The starting design is a nanobody that sits against a helical surface of a tetratricopeptide repeat protein from Pseudomonadota.

Target: MDTLTHEQIKEFCQVGDGLLESGDYKAAIGQYNLAWELIPEPKNNWEAATWELTAIGDACFLGGFFISAKESLEYAMTCPDAIGNPFLHLRLGQALYERGETDRAADVLM

Starting design: EVQLVESGGGLVQAGGSLRLSCVASGIGYDMDVMAWYRQPPGNERDWVATIDDKSTNYADSVKGRFTVSRDNAKNTLYLQMNSLEPEDTATYYCWDAVDLIWGQGTLVTVSS

Folding the sequences together gives this model.
């Protein structure tokens, strides 16, 4: 990933983080999706993919978009270093629980 | 079903200007975080500009030459392109970053 692309991804993430802190969840999701689109194909080879999908899933969860949260977080679980990210496991479990998938939620949170 | 339709593309000489439009259709649709992308012939799709309720942002290659704007009452996104260069030749796409919707594209050709 070239330096300019990496810097632009970080800029979108920083804007998204600020929007998330102010409770502007849809706008935060949009900024994180802009960052996601910049990740070179195949995206699932990059650590940035894991972080971006986790950020998207987190913003979706906080905004009450539980289907989208689950989908983004499940994909993040297949990307680099997902096992070492306890926040990803927590948030996915919460999203699964909100959708009524309690057995799967328990499995992810263990 | 929401659709994004771009227009305003065409052939223009270097140094010239064009204004692109992207009209959104769909019941209950409101624009939020919107972007312009472009795909030069034989190349990957590149980010150009972003607009939300609070700000605009631009790729370095177009900064100072391109301006993104929108009319929320008309659900229309605009891209004003000035000081066009042959390297700006591409199919330009409108993108809704929240709902993940792409337009069909409009071709801009900049001749020397």
């Amino acid at each position: 990933m070239d330096t300019l692309t990496h810097e632009q991804i970080k800029e979108f993430c920083q804007v998204g983080d600020g929007l998330l802190e102010s409770g502007d969840y849809k706008a935060a999701i949009g900024q994180y999706n802009l960052a996601w689109e910049l990740i070179p194909e195949p995206k699932n080879n990059w650590e940035a993919a894991t972080w971006e999908l986790t950020a998207i899933g987190d913003a979706c969860f906080l905004g009450g978009f539980f289907i989208s949260a689950k989908e983004s977080l499940e994909y993040a679980m297949t990307c680099p270093d997902a096992i070492g990210n306890p926040f990803l496991h927590l948030r996915l479990g919460q999203a699964l629980y909100e959708r009524g998938e309690t057995d799967r939620a328990a499995d992810v949170l263990m | 079903e929401v659709q994004l339709v771009e227009s305003g593309g065409g052939l223009v000489q270097a140094g010239g200007s064009l204004r692109l439009s992207c009209v959104a259709s769909g019941i209950g649709y409101d624009m939020d975080v919107m972007a312009w992308y472009r795909q030069p012939p034989g190349n990957e799709r590149d980010w150009v500009a972003t607009i939300d309720d609070k700000s605009t942002n631009y790729a370095d290659s177009v900064k100072g030459r391109f301006t993104v704007s929108r009319d929320n009452a008309k659900n229309t996104l605009y891209l004003q392109m000035n000081s066009l260069e042959p390297e700006d030749t591409a199919t330009y796409y409108c993108w809704d970053a929240v709902d993940l919707i792409w337009g069909q594209g409009t071709l801009v050709t900049v001749s020397s």

Numbering runs sequentially along each chain, without an antibody scheme. The nanobody's CDR3 lies along target Lys26, Gly30, Asn33, Leu34 and Glu37. CDR1 meets target Ala27 and Gly30, and CDR2 reaches target Gln31 and Leu34. From the binder's framework, Trp47 rests on target Gln8 and Phe12, while Tyr37 and Trp102 touch target Glu37. All structures here are models, and every effect on binding is calculated from them rather than measured.

What happens with aspartate in place of binder Lys54, a CDR2 residue with no steady target contact?

Prediction: Binding is weaker, and the mutant has no reliable pose. Target Asp24 is nearby, so turning a positive charge negative may introduce repulsion.

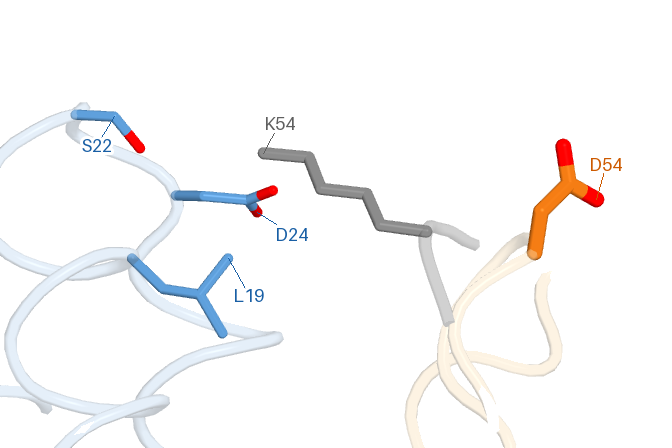
Aspartate in place of Lys54, overlaid on the earlier pose near target Leu19, Ser22 and Asp24, with the old side chain gray, the new one orange and the target blue. These views use one predicted model apiece and draw its polar contacts as dashes; only those that persist from model to model count as bonds in the text.

What about leucine in place of Ala97 and arginine in place of Leu100, both in CDR3? The alanine touches target Gly30 and Leu34 and hydrogen-bonds through its backbone to target Asn33, which Leu100 also touches.

Prediction: The pair weakens binding and leaves the placement uncertain. This mutant alone cannot show which substitution is responsible.

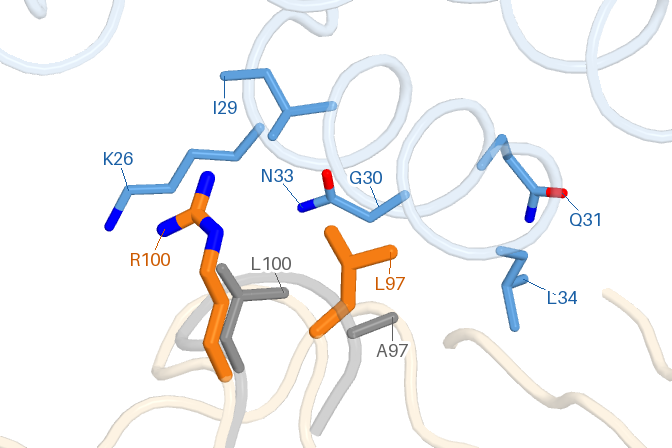
Leucine at 97 and arginine at 100, overlaid on the earlier pose near target Gly30, Asn33 and Leu34.

How does phenylalanine fare in place of CDR1's Val33, which rests on target Ala27 and Gly30?

Prediction: Binding is much weaker, with no dependable pose. Such small target residues let the helix come close, probably too close for an aromatic ring.

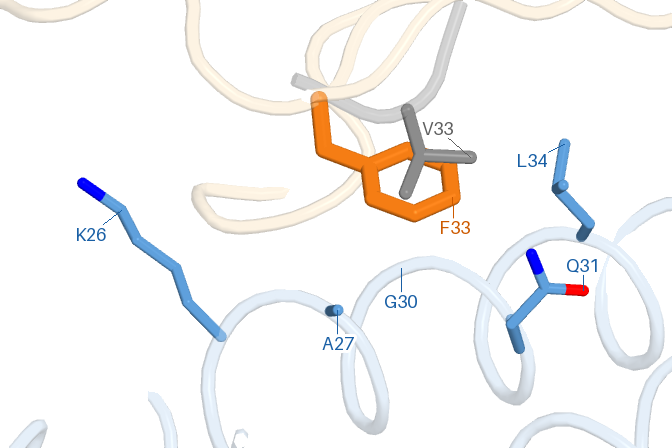
Phenylalanine in place of Val33, near target Ala27 and Gly30.

What does asparagine do in place of Thr50, a CDR2 residue lying against target Leu34?

Prediction: Binding strengthens, and this mutant becomes the working design. Asparagine keeps the contact with target Leu34 and adds target Phe12, perhaps because its amide extends farther than threonine's short branches.

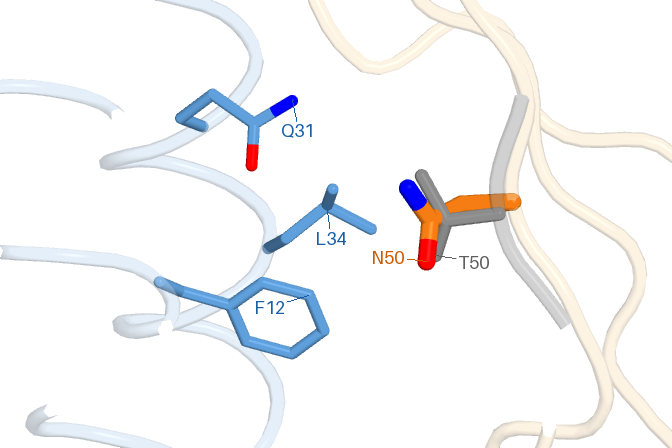
Asparagine in place of Thr50, near target Phe12, Gln31 and Leu34.

And glutamate in place of Asp52, which hydrogen-bonds from CDR2 to target Gln31?

Prediction: The mutant binds far more weakly and cannot be placed with confidence. The charge is unchanged, so the extra length is the likely problem.

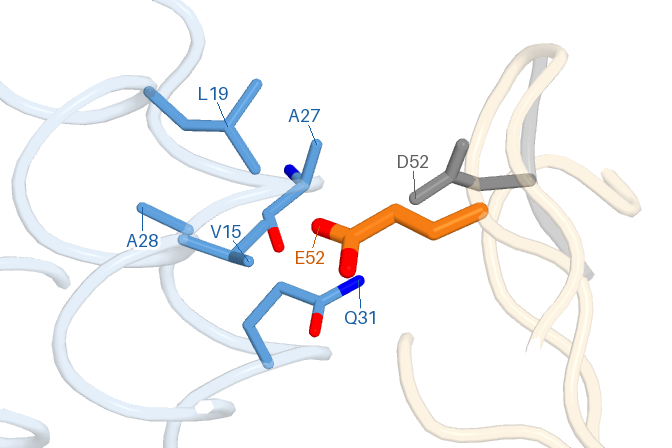
Glutamate in place of Asp52, overlaid on the earlier pose near target Ala27 and Gln31.

What follows from tyrosine in place of Asp52 with phenylalanine in place of Leu100, where the old residues meet target Gln31 and Asn33 respectively?

Prediction: Much weaker binding follows, without a settled pose. Crowding at 52 would agree with the glutamate result, but either ring could contribute.

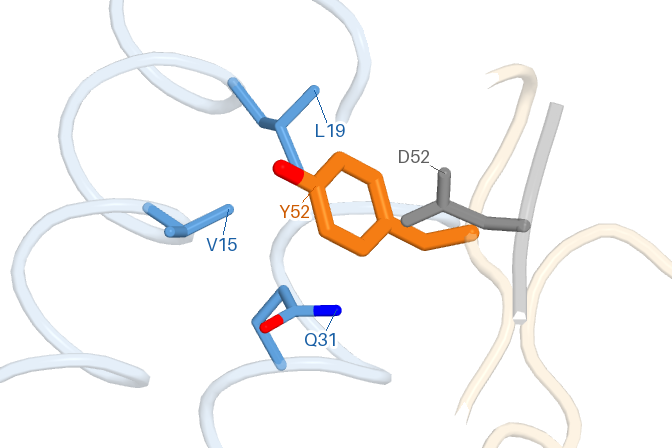
Tyrosine in place of Asp52, near target Val15, Leu19 and Gln31.

How about isoleucine in place of Ala97, which sits by target Gly30 and Leu34 and bonds to target Asn33?

Prediction: Binding weakens sharply, and no trustworthy pose emerges. A larger side chain may hold the binder's backbone away from the helix.

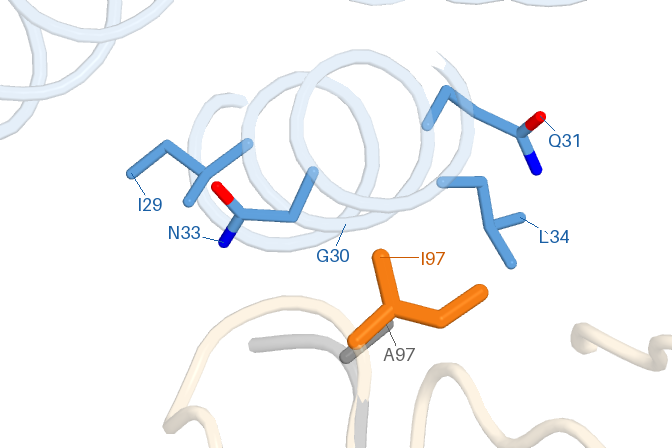
Isoleucine in place of Ala97, overlaid on the earlier pose near target Gly30, Asn33 and Leu34.

What does arginine do by itself in place of Leu100, which leans on target Asn33?

Prediction: It gives stronger binding and joins the working design. Arginine still lies against target Asn33 and now hydrogen-bonds to it, although binder Trp102 loses touch with target Glu37. A long side chain with a polar tip seems to suit this neighbor, which points to Leu97 as the trouble in the earlier pair.

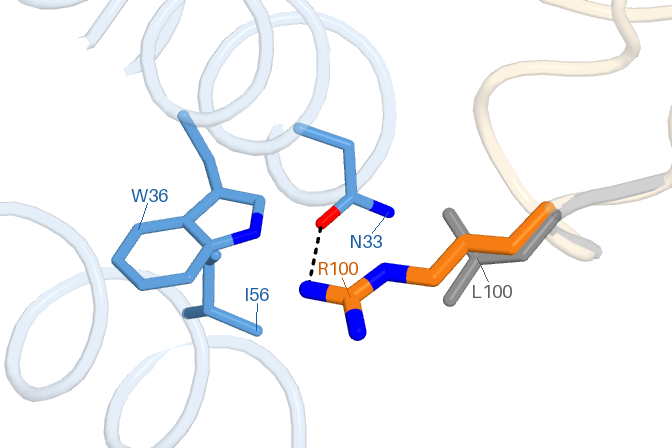
Arginine in place of Leu100, near target Asn33 and Trp36.

What is the effect of proline in place of Ala35, a CDR1 residue that only grazes target Leu34?

Prediction: Binding is far weaker and the pose is uncertain. With so little contact to lose, the likelier cause is proline's ring disturbing the nanobody's own backbone.

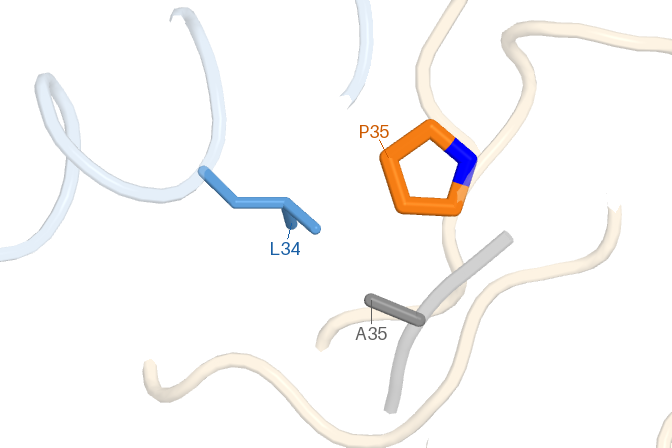
Proline in place of Ala35, near target Leu34.

What if threonine returns in place of Asn50, which touches target Phe12 and Leu34?

Prediction: The reversal weakens binding greatly, leaving no reliable pose. Asparagine evidently still matters with Arg100 present, perhaps through its reach to target Phe12.

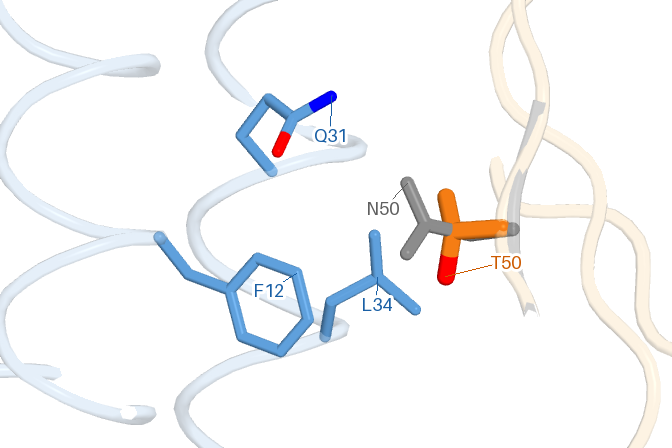
Threonine in place of Asn50, overlaid on the earlier pose near target Phe12, Gln31 and Leu34.

What about tryptophan in place of Asn50, beside target Phe12 and Leu34, with tyrosine in place of Arg100, the partner of target Asn33?

Prediction: This mutant binds much more weakly and has no convincing placement. Two favorable polar residues give way to bulky rings, and their effects cannot be separated.

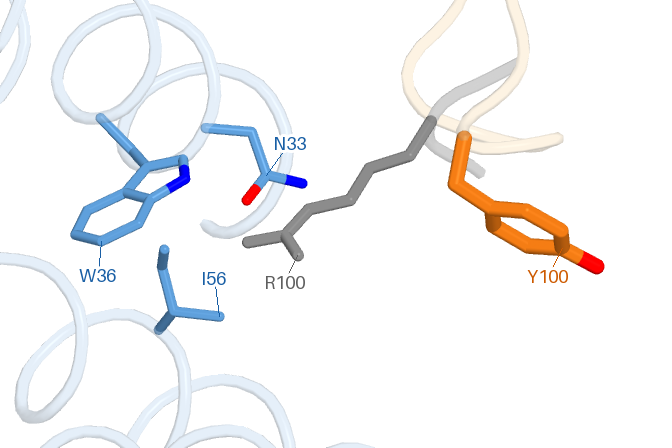
Tyrosine in place of Arg100, overlaid on the earlier pose near target Asn33 and Trp36.

How does leucine alone fare in place of Ala97, which now touches target Gly30 and keeps its backbone bond to target Asn33?

Prediction: Binding is much weaker. Leucine preserves both interactions and also presses on target Asn33 and Leu34. Elsewhere, binder Asp32 gains a salt bridge to target Lys26, Val33 reaches that lysine, and Trp47 meets target Leu34. However, binder Val33 leaves target Gly30, Asp52 loses its bond to target Gln31, and Trp95 leaves target Leu34. The added bulk appears to shift the nanobody into a poorer fit despite the new contacts.

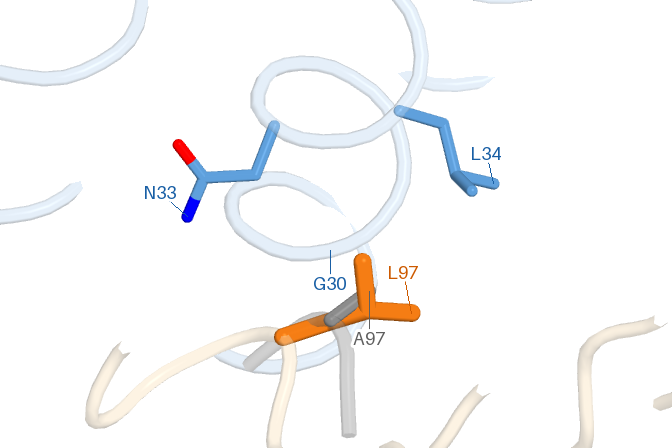
Leucine in place of Ala97, near target Gly30, Asn33 and Leu34.

And isoleucine in place of Val33, over target Ala27 and Gly30?

Prediction: Binding falls to a far weaker level, with no secure pose. Even one extra carbon may be more than this spot can hold.

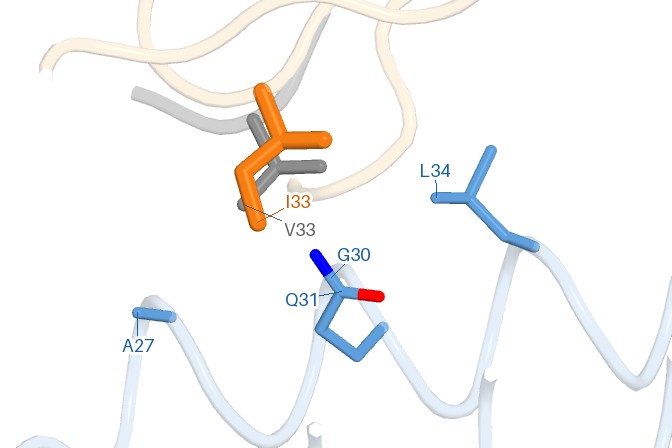
Isoleucine in place of Val33, near target Ala27 and Gly30.

What does aspartate do in place of Asn57, a CDR2 residue that just brushes target Phe12?

Prediction: Binding is essentially unchanged, and the working design keeps asparagine. The new negative charge lies near target Glu11, an unfavorable pairing that apparently costs little here.

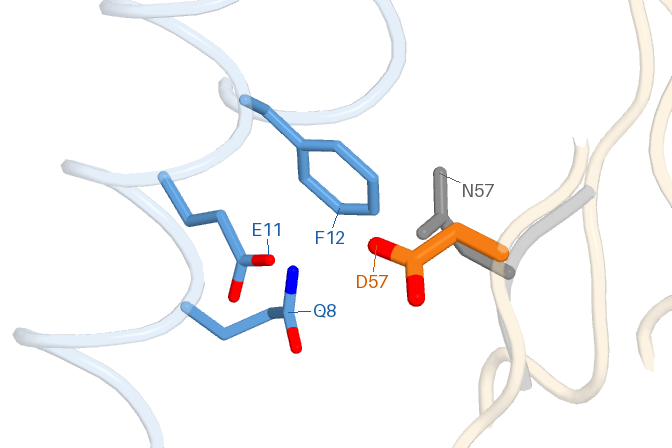
Aspartate in place of Asn57, near target Gln8, Glu11 and Phe12.

What happens with asparagine in place of Val33, against target Ala27 and Gly30?

Prediction: Much weaker binding results, and the pose is unresolved. Asparagine is close to valine in size, so this spot probably requires nonpolar character as well as a close fit.

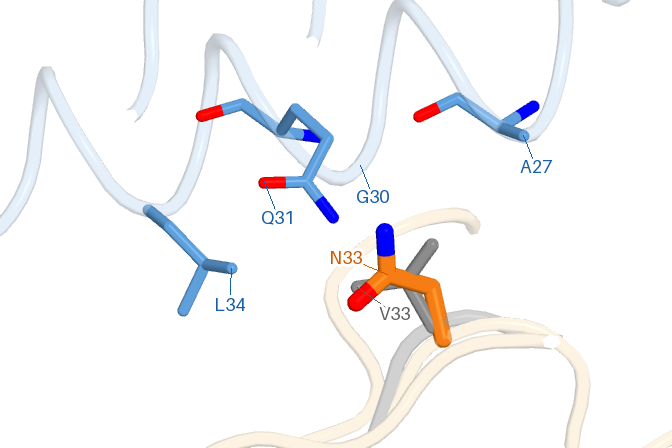
Asparagine in place of Val33, overlaid on the earlier pose near target Ala27 and Gly30.

How about isoleucine in place of Val33, at target Ala27 and Gly30, with serine in place of Arg100, which bonds to target Asn33?

Prediction: The mutant binds far more weakly and lacks a dependable pose. Isoleucine alone already has this effect, so serine's share is unknown.

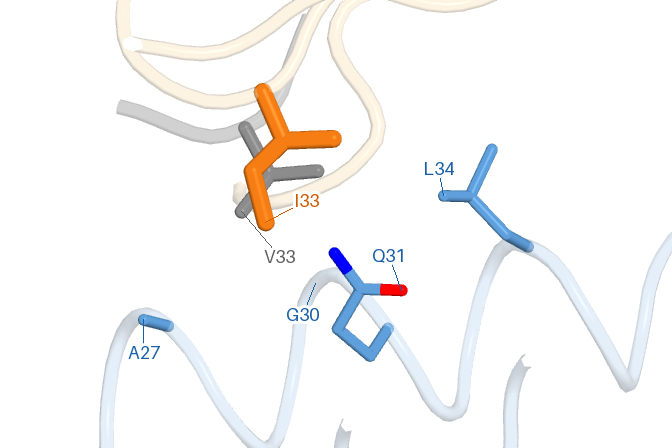
Isoleucine in place of Val33, near target Ala27, Gly30 and Leu34.

What comes of glutamine in place of Asn57, at the edge of target Phe12?

Prediction: Binding is stronger, and glutamine enters the working design. It lies properly against target Phe12, probably thanks to its extra methylene, although binder Tyr37 loses contact with target Glu37.

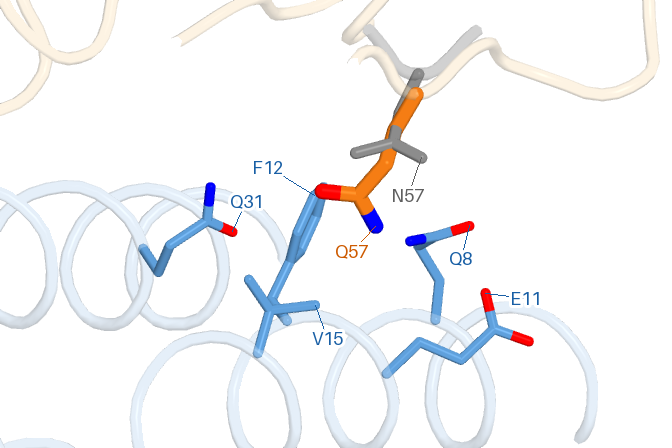
Glutamine in place of Asn57, near target Phe12, Val15 and Gln31.

What about lysine in place of Asp30, a CDR1 residue with no lasting target contact?

Prediction: Binding stays about level, so the substitution is not kept. Lysine finds no steady partner either, which likely explains why reversing the charge matters so little.

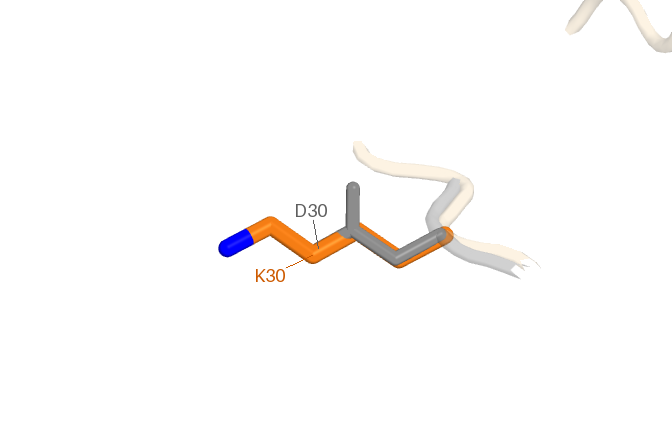
Lysine in place of Asp30, with no target residue close enough to draw.

What happens with lysine in place of Asp30, away from the target, together with glycine in place of Asp52, which hydrogen-bonds to target Gln31?

Prediction: Binding strengthens, and both substitutions are kept. Neither new residue holds a steady contact, but binder Asn50 now hydrogen-bonds to target Gln31 and binder Lys54 settles against target Asp24. Since Lys30 alone changes little, glycine is the likely cause, though it is never tested separately. Removing the side chain may let CDR2 approach more closely.

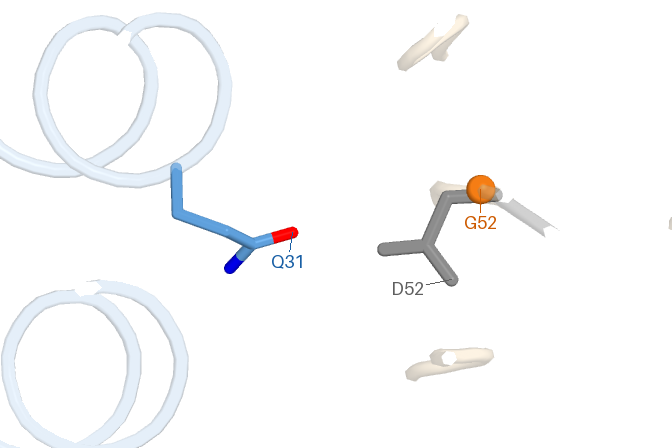
Glycine in place of Asp52, near target Gln31.

This mutant, carrying Lys30, Asn50, Gly52, Gln57 and Arg100, is the best overall. It has a confidently modelled interface and far stronger predicted binding than the starting design.

Final design: EVQLVESGGGLVQAGGSLRLSCVASGIGYKMDVMAWYRQPPGNERDWVANIGDKSTQYADSVKGRFTVSRDNAKNTLYLQMNSLEPEDTATYYCWDAVDRIWGQGTLVTVSS

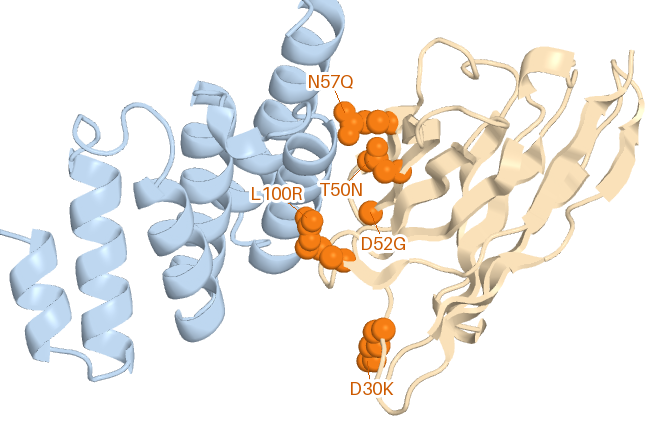
The whole final complex, with the target pale blue, the binder pale orange and the side chains that differ from the start as orange spheres.

What does this target want from a binder? The predictions favor small, nonpolar side chains over target Ala27 and Gly30: valine at binder position 33, and alanine at 97, whose backbone bonds to target Asn33. Around them, binder Asp32 and Val98 touch target Lys26, Trp95 covers target Asn33, Leu34 and Glu37, Tyr37 meets target Leu34, and Trp47 rests on target Gln8 and Phe12.

In CDR2 they favor amides at 50 and 57, with glycine making room at 52. Binder Asn50 and Gln57 both hydrogen-bond to target Gln31 while lying against target Leu34 and Phe12 respectively. Positive side chains suit the flanks, where binder Lys54 forms a salt bridge with target Asp24 and Arg100 forms one with target Glu37.

The models argue against extra bulk at binder positions 33, 52 and 97, a polar residue at 33, proline at 35, threonine at 50 and a negative charge at 54.